# Shaping a minibinder for ribosomal protein S3AE

Target, ribosomal protein S3AE from Pseudomonadota (possibly a single domain): MNSTALRQSCPPGTCDCDRDRLLDDPSADARILRLTLHEERRLIERLENVASLQELEHLQQRMAEQLGIGLAIGPGIEEIRVIRGIGMAFAPQPGLCRKTRKTIPAAIRRCMKQHPEVAYALLNSQDLLRDA

Starting binder, 88 residues: SDELVRRGYALLRDFIENGGDPDEVLAQIEEILRSPEFTDALLRRLLREAFGAFDGEPGKFSPRQQNRAVRLAHRIERAAAEIRRRAQ

Predicted complex (target, then binder):
């Protein structure tokens, strides 16, 4: 209903994001609370419409810098499988909702299905770095 | 009402970027919040413009500035709710 500047708590028992603990602890990193439902929808739209590896890496960096979301993407990562041996894993982060941990990888998977060149570019960049 | 948004924006951006006394900034924002013409819609606009979009430019905030912004936003929203409650 009312728009707020900060992400609201999930219904009790549905998530372990613990919004109130982040706000009660003045030393905690509360940046994740910037990810309101509105901003999350924008992020998901940006991720699924990525058309280049450079754009994907830009969004990955912005998620880390602005929201504290550490998302590793690359070959050999098995926590969340994507396509062609590419996987993803989230760094531990208090306040990152269970739903968001599912929707971000789903958007990236859709991106790589729609734009396979993103996946190929990722695999080629990793091979070149490993061979050099 | 546009003046109130501009004044609030300047206060918030200066605090987020440069720091300062959060109690003093909040007190000045509260005066804006008490204005009868400053609606919830204007508050949402103020906060959205001051914090920017996740991927917006210019003035990308550092992690410390971003956390400062989040914590100030929380205090502003609590203050706004209290002001509206007392007006009932």
């Amino acid at each position: 209903m009312n728009s707020t500047a900060l992400r609201q708590s999930c219904p009790p028992g549905t998530c372990d994001c613990d919004r109130d603990r982040l706000l009660d602890d003045p030393s905690a990193d509360a940046r994740i609370l910037r990810l309101t439902l509105h901003e999350e929808r924008r992020l998901i739209e940006r991720l699924e419409n990525v058309a280049s590896l450079q754009e994907l890496e830009h969004l990955q960096q912005r998620m880390a810098e602005q929201l504290g979301i550490g998302l590793a993407i690359g070959p050999g990562i098995e926590e969340i499988r994507v396509i062609r041996g590419i996987g993803m894993a989230f760094a531990p982060q208090p306040g990152l909702c269970r739903k968001t941990r599912k929707t971000i990888p789903a958007a990236i998977r859709r991106c790589m299905k729609q734009h396979p060149e993103v996946a190929y570019a990722l695999l080629n960049s990793q091979d070149l770095l490993r061979d050099a | 009402s546009d003046e109130l948004v501009r004044r609030g924006y300047a206060l918030l951006r200066d605090f987020i970027e440069n720091g300062g006394d959060p109690d003093e900034v909040l007190a000045q924002i509260e005066e804006i919040l008490r204005s009868p013409e400053f609606t919830d819609a204007l508050l949402r606009r103020l906060l959205r413009e001051a914090f920017g979009a996740f991927d917006g430019e210019p003035g990308k905030f550092s992690p410390r500035q971003q956390n400062r912004a989040v914590r100030l936003a929380h205090r502003i929203e609590r203050a706004a709710a209290e002001i509206r409650r007392r007006a009932q």

The site combines hydrophobic patches with many arginines. Binder helix 3 lies against the target's N-terminal loop. The binder loop that follows sets Phe54 against target Leu43, Met63 and Leu67, and pairs Asp55 with target Arg42 and Arg46. Helix 4 runs across target Leu6, Leu23, Ala30, Arg31 and Arg34.

All structures and outcomes here are model predictions, not experimental results. Each step modifies the parent, the best design so far. Residues belong to the binder unless marked as the target's.

## 1. E57Y/N67K/E77S

The E57Y/N67K/E77S variant is predicted to bind far worse. In the parent, Asn67 and Glu77 hydrogen-bond to the backbone of target Ala30 and Ala5, respectively, while Glu57 only grazes target Arg62. Lysine may be unwelcome on this arginine-rich surface, but the variant cannot be placed reliably enough to tell.

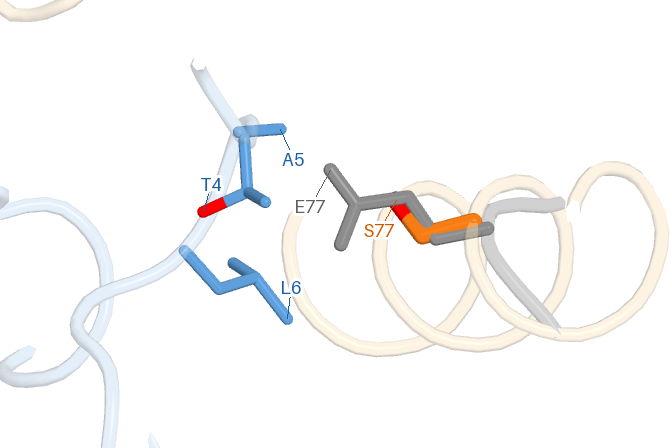
E77S overlaid on the parent's pose, with the old side chain gray, the new one orange, and target Thr4, Ala5 and Leu6 blue. Here and below, any dashes link polar atoms that lie close in one sampled model; the description keeps to bonds found in a majority of the models.

## 2. N67I/A73M/E77L

Predicted binding is severely impaired by N67I/A73M/E77L, and no dependable complex emerges. Isoleucine and leucine side chains cannot hydrogen-bond to the target backbone, and methionine may crowd target Leu6 where Ala73 fits.

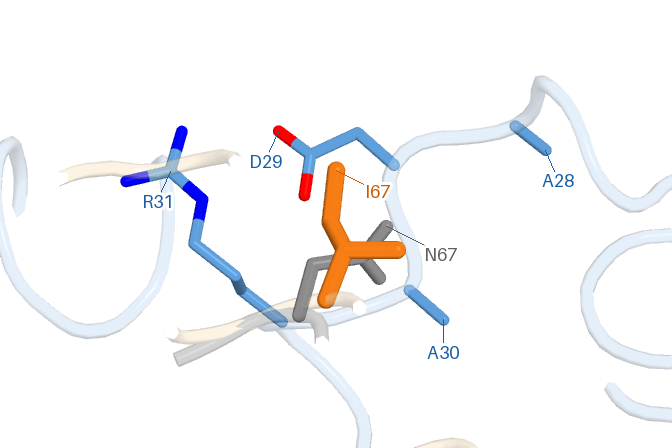
N67I overlaid on the parent's pose, beside target Ala28 through Arg31.

## 3. Q66F

Q66F produces much weaker predicted binding. Binder Gln66, on helix 4, hydrogen-bonds to target Arg34 and Gln66. Phenylalanine still rests against both, and against target Arg31, but makes no hydrogen bonds. This lone substitution suggests that packing cannot replace polar pairing here.

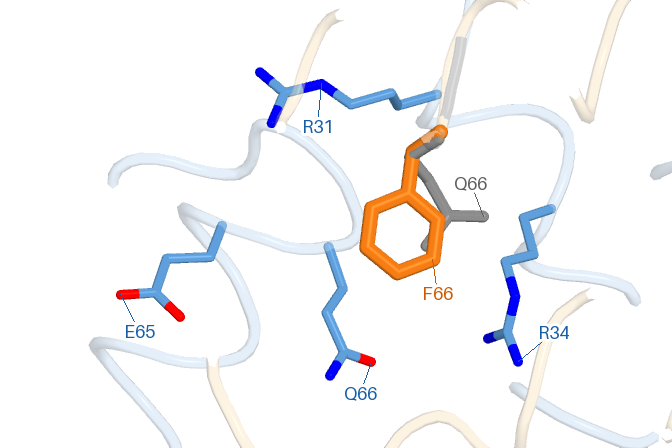
Q66F among target Arg31, Arg34, Glu65 and Gln66.

## 4. P63H/A73Y/H74L

According to the prediction, P63H/A73Y/H74L binds far worse than the parent. Pro63, Ala73 and His74 originally meet target Arg31, Leu6 and Leu23, respectively. Tyrosine may be too large for alanine's place, though the new contacts are uncertain.

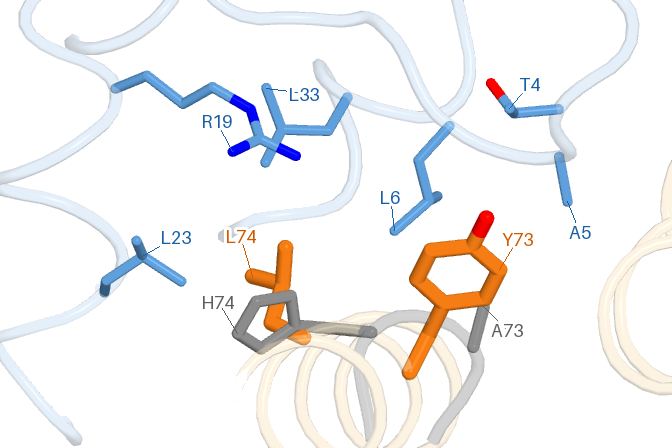
H74L and A73Y near target Ala5, Leu6, Arg19 and Leu23.

## 5. A53D/G59P/R68A

With A53D/G59P/R68A, binding is predicted to get stronger, and this variant becomes the parent. Asp53, like the alanine before it, only skirts target Arg34, Arg42 and Arg62. Pro59 brushes target Gln66, and position 68 makes no lasting contact. Elsewhere, Arg48 gains a salt bridge to target Glu39, and Arg44 a hydrogen bond to target Ser3.

A more negative binder may suit the target's arginines, and proline may stiffen the loop, but these contributions cannot be separated.

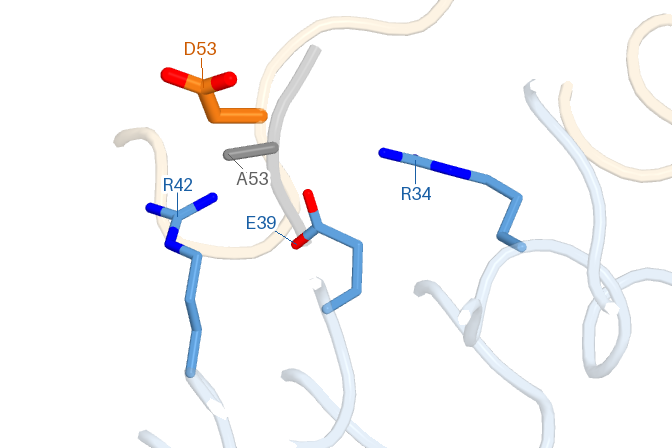
A53D beside target Arg34, Glu39 and Arg42.

## 6. D55Y/R71L/E77L

For D55Y/R71L/E77L, the modelled interface is far worse, with no trustworthy binding geometry. The substitutions remove the acid facing target Arg42 and Arg46, the arginine that hydrogen-bonds to the backbone of target Leu22, Leu23, Asp25 and Ala28, and the glutamate bonded to target Ala5. Any of these losses could contribute.

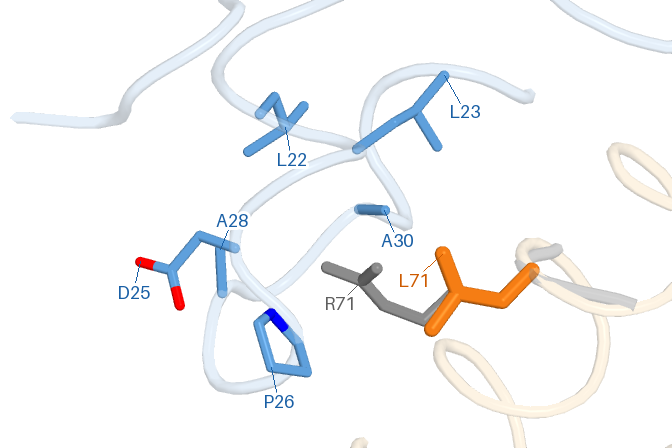
R71L overlaid on the parent's pose, near target Leu22, Leu23, Asp25 and Ala28.

## 7. G56D/P59F/H74R

Computed binding is sharply impaired in G56D/P59F/H74R, whose placement is unresolved. Replacing glycine and proline may reshape the loop beside target Arg62 and Gln66, while arginine brings a long, charged side chain to where His74 meets target Leu23.

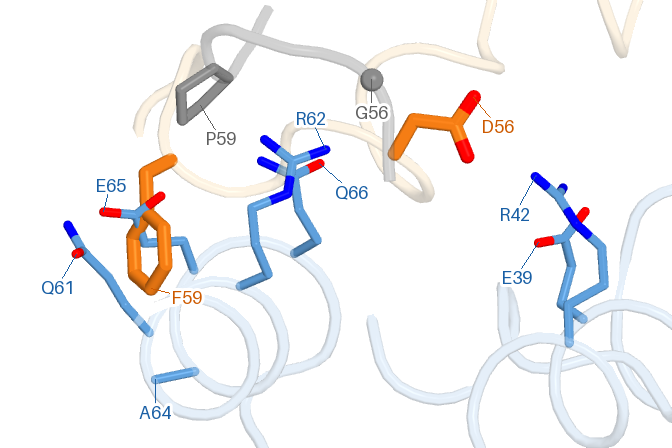
P59F and G56D overlaid on the parent's pose, near target Arg42, Arg62 and Gln66.

## 8. L47A

L47A leaves predicted binding essentially unaltered, and the parent keeps its leucine. The shorter alanine loses contact with target Ala5. Polar links to target Ser3, Arg34 and Glu39 also lapse, while Pro59 settles against target Gln66. The lost contacts appear dispensable or compensated here.

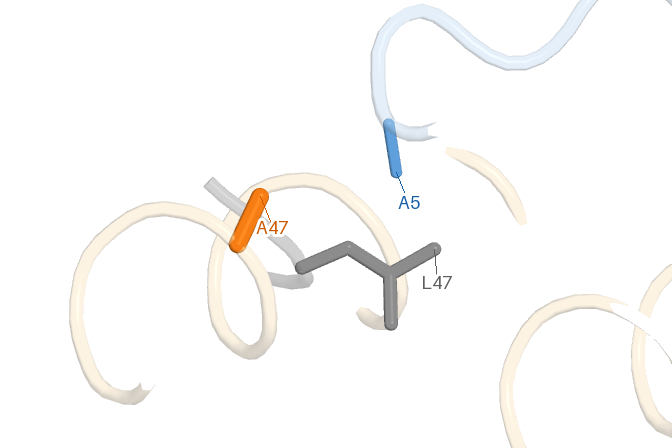
L47A opposite target Ala5.

## 9. E57K/F61I/R71T

The prediction has E57K/F61I/R71T binding far worse than the parent, without a reliable pose. Glu57 and Phe61 have little direct contact to lose. Threonine is probably too short to reach Arg71's partners around target Leu23, and the charge reversal at 57 may repel the target's arginines.

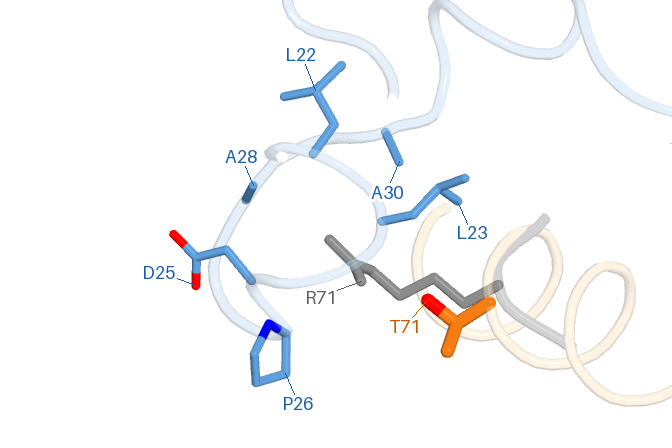
R71T near target Leu22, Leu23, Asp25 and Ala28.

## 10. R48L/F54E/R71T

With R48L/F54E/R71T, binding is expected to get much weaker. Glutamate puts a charge where the Phe54 ring lies against target Leu43 and Leu67, probably a costly exchange. However, Arg48's salt bridge and Arg71's reach also go, and no credible complex is available to distinguish the causes.

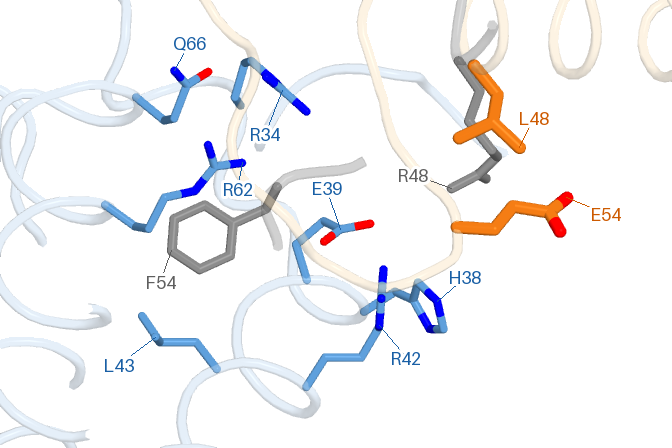
F54E and R48L overlaid on the parent's pose, near target Glu39, Leu43 and Arg62.

## 11. G52V

The G52V variant is predicted to bind worse. Its backbone hydrogen bond to target Arg34 survives, while Arg44 and Arg48 lose their links to target Ser3 and Glu39. Those links vanish harmlessly in step 8, so a likelier explanation is that branched valine strains a loop suited to glycine.

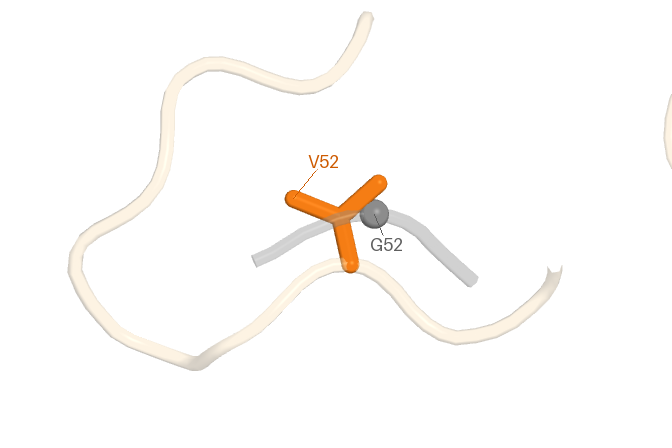
G52V, with no target residue near enough to draw.

## 12. R48L/F61N/R71Q

Modelled binding is greatly impaired by R48L/F61N/R71Q. Leu48 trades the salt bridge with target Glu39 for contact with target Ala5, and position 61 loses its faint touch on target Gln66. Gln71 bonds to the backbone of target Leu22 and leans on target Leu23, but misses target Asp25, Pro26, Ala28 and Ala30. That reduced coverage may be part of the cost.

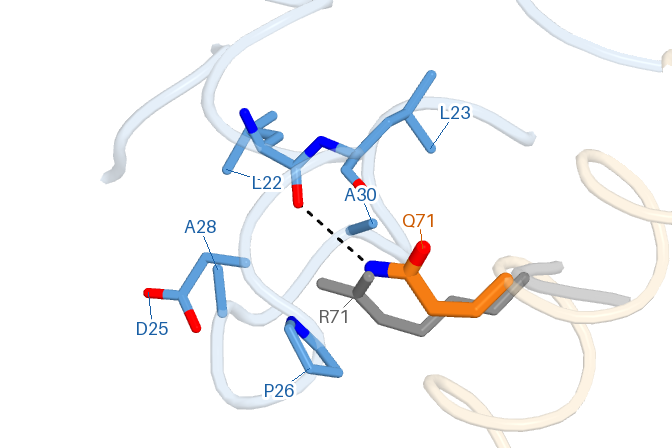
R71Q facing target Leu22, Leu23, Pro26 and Ala30.

## 13. F38L

F38L produces tighter predicted binding and is carried forward. Neither side chain at this helix 3 position holds contact with the target, yet the pose shifts. Binder Leu43 now meets target Leu6, Arg44 meets target Ala5, and Leu47 moves to target Arg34, while Arg48's salt bridge lapses. The smaller residue may act indirectly, by changing how the helix sits.

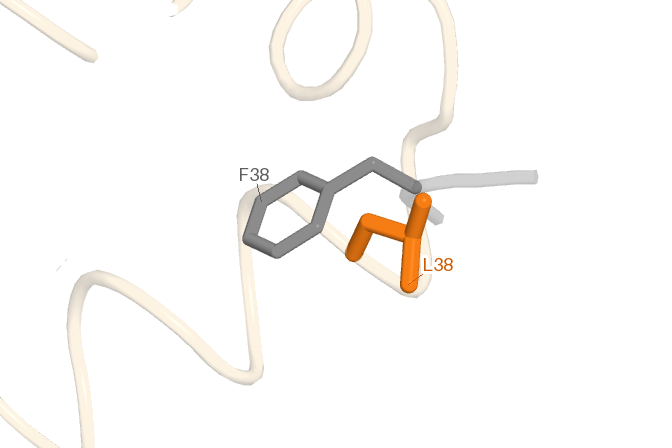
F38L, with no target residue within drawing range.

## 14. L43I/F51N/D53P

According to the prediction, L43I/F51N/D53P binds worse than the parent. Ile43 preserves the contact with target Leu6. In the parent, Phe51 spreads over target Arg31, Arg34 and Gln66, whereas asparagine packs only against target Arg34. Proline removes Asp53's salt bridge to target Arg42 and its backbone hydrogen bond to target Arg62. Both the ring and the acid may matter.

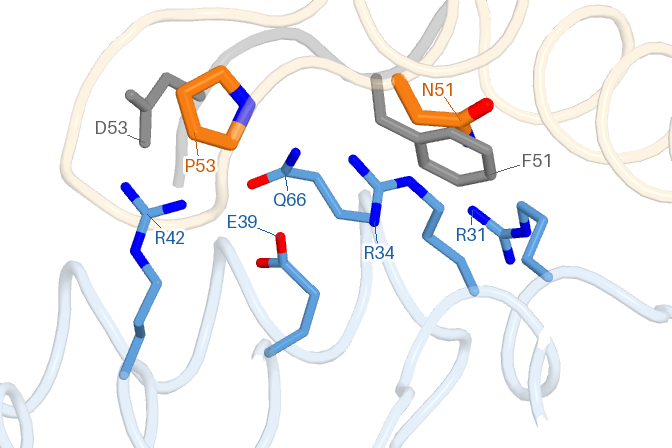
F51N and D53P among target Arg31, Arg34, Arg42 and Gln66.

## 15. R6E/L11A/V25L

The effect of R6E/L11A/V25L is stronger predicted binding, making this the new parent. These positions, in helices 1 and 2, stay off the interface. Elsewhere, binder Leu43 and Leu47 gain contact with target Ala5, and Asn67 with target Arg31, while some packing on target Leu6 disappears. The contacts do not clearly explain the gain; internal repacking or a more negative charge might.

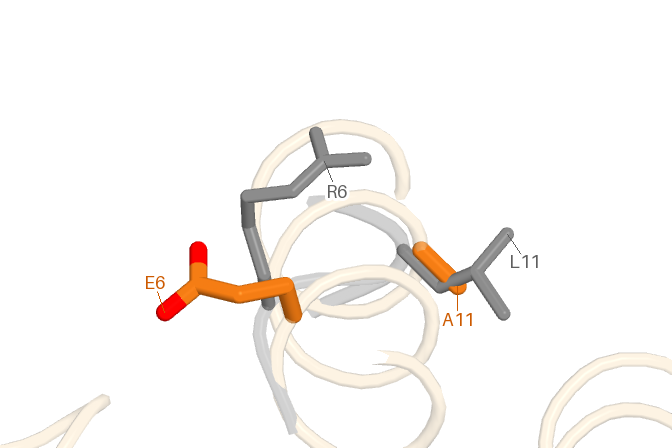
R6E and L11A, with no target residue close enough to show.

## 16. F15Y/F51R/A68V

For F15Y/F51R/A68V, the computed interface is far worse. Positions 15 and 68 remain out of contact. Arg51 gains a salt bridge to target Glu39, but gives up the ring's packing on target Arg31 and brings positive charge close to target Arg34 and Arg42. Repulsion plausibly outweighs the new pairing.

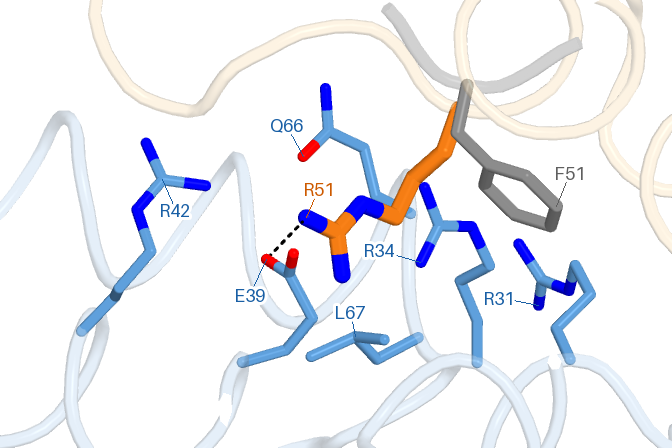
F51R among target Arg31, Arg34, Glu39 and Arg42.

## 17. L47E/G56D/H74R

Predicted binding is heavily impaired in L47E/G56D/H74R, which finds no convincing placement. Charges replace the residues touching target Ala5 and Leu23, as well as a loop glycine. G56D and H74R also appear together in step 7, casting suspicion on the pair without isolating either.

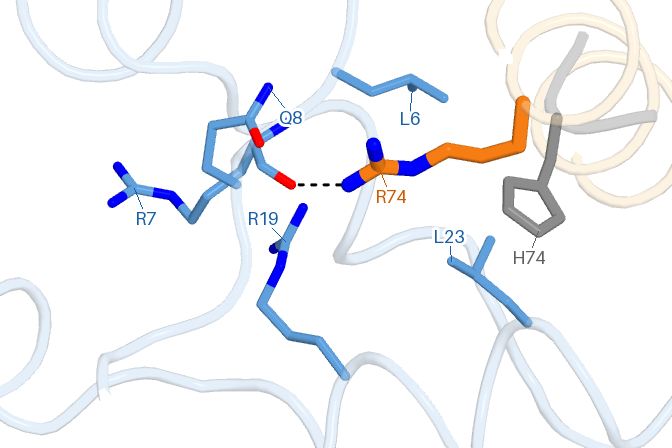
H74R near target Leu6, Arg7, Arg19 and Leu23.

## 18. K60S/R71M/I83R

K60S/R71M/I83R yields roughly unaltered predicted binding, so the parent stays. Positions 60 and 83 make no sustained contact. Met71 loses arginine's hydrogen bonds to the target backbone but lies against target Leu23 and Ala30. Those bonds therefore seem replaceable, perhaps because a long, flexible side chain can fill the same space.

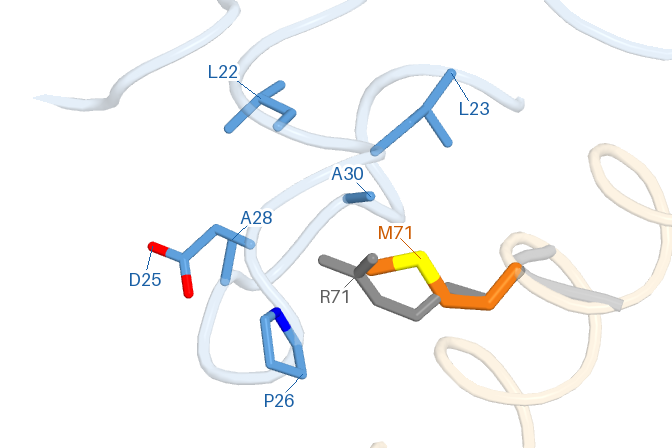
R71M beside target Leu22, Leu23, Pro26 and Ala30.

## 19. N67E/R71Y/E77T

The prediction puts N67E/R71Y/E77T far below the parent in binding, with its contacts undetermined. Asn67 hydrogen-bonds to the backbone of target Ala28 and Ala30; glutamate lacks its amide donor and may repel target Asp29. Rigid tyrosine may also fit poorly at 71, and threonine may fall short of target Ser3, Glu77's partner.

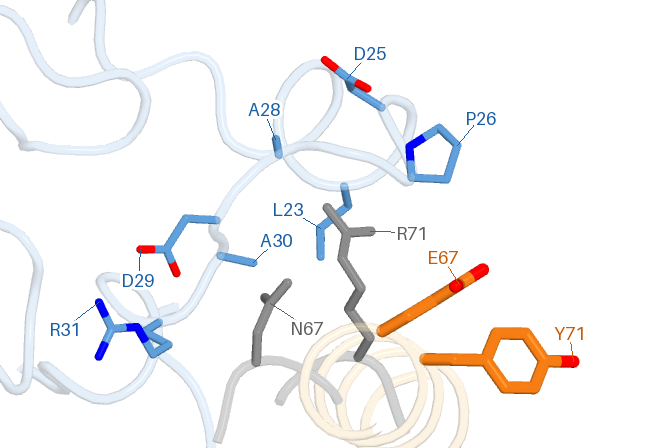
R71Y and N67E overlaid on the parent's pose, near target Leu23, Ala28, Asp29 and Ala30.

## What this target wants

The best design comes from step 15. It carries R6E/L11A/V25L/F38L/A53D/G59P/R68A and is predicted to bind far better than the start.

Final sequence: SDELVERGYAALRDFIENGGDPDELLAQIEEILRSPELTDALLRRLLREAFGDFDGEPPKFSPRQQNAAVRLAHRIERAAAEIRRRAQ

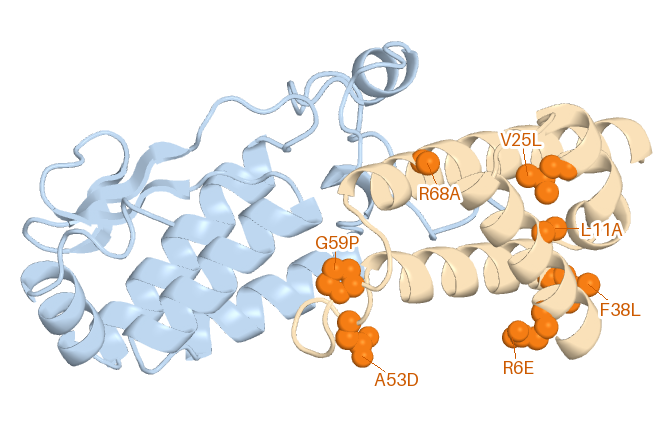
The final complex, with the target pale blue, the binder pale orange, and side chains differing from the start as orange spheres.

Around the binder's loop, the predictions favor aromatic rings and acids: Phe51 against target Arg31 and Arg34, Phe54 against target Leu43, Met63 and Leu67, and Asp53 and Asp55 toward the target's arginines. Glycine is preferred to valine at 52.

On helix 4, they favor hydrogen-bonding side chains at Gln66, Asn67 and Glu77, compact Val70 and Ala73 over target Leu6, and His74 against target Leu23. Position 71 appears to need length and flexibility, from arginine or methionine. Of these helix preferences, only Gln66 is tested alone, and Val70 is never varied.

The predictions disfavor added positive charge near the target's arginines, and generally disfavor replacing helix 4's polar contacts with hydrophobic ones. The predicted gains come from keeping the central contacts while adjusting the loop's periphery and the helices behind the interface.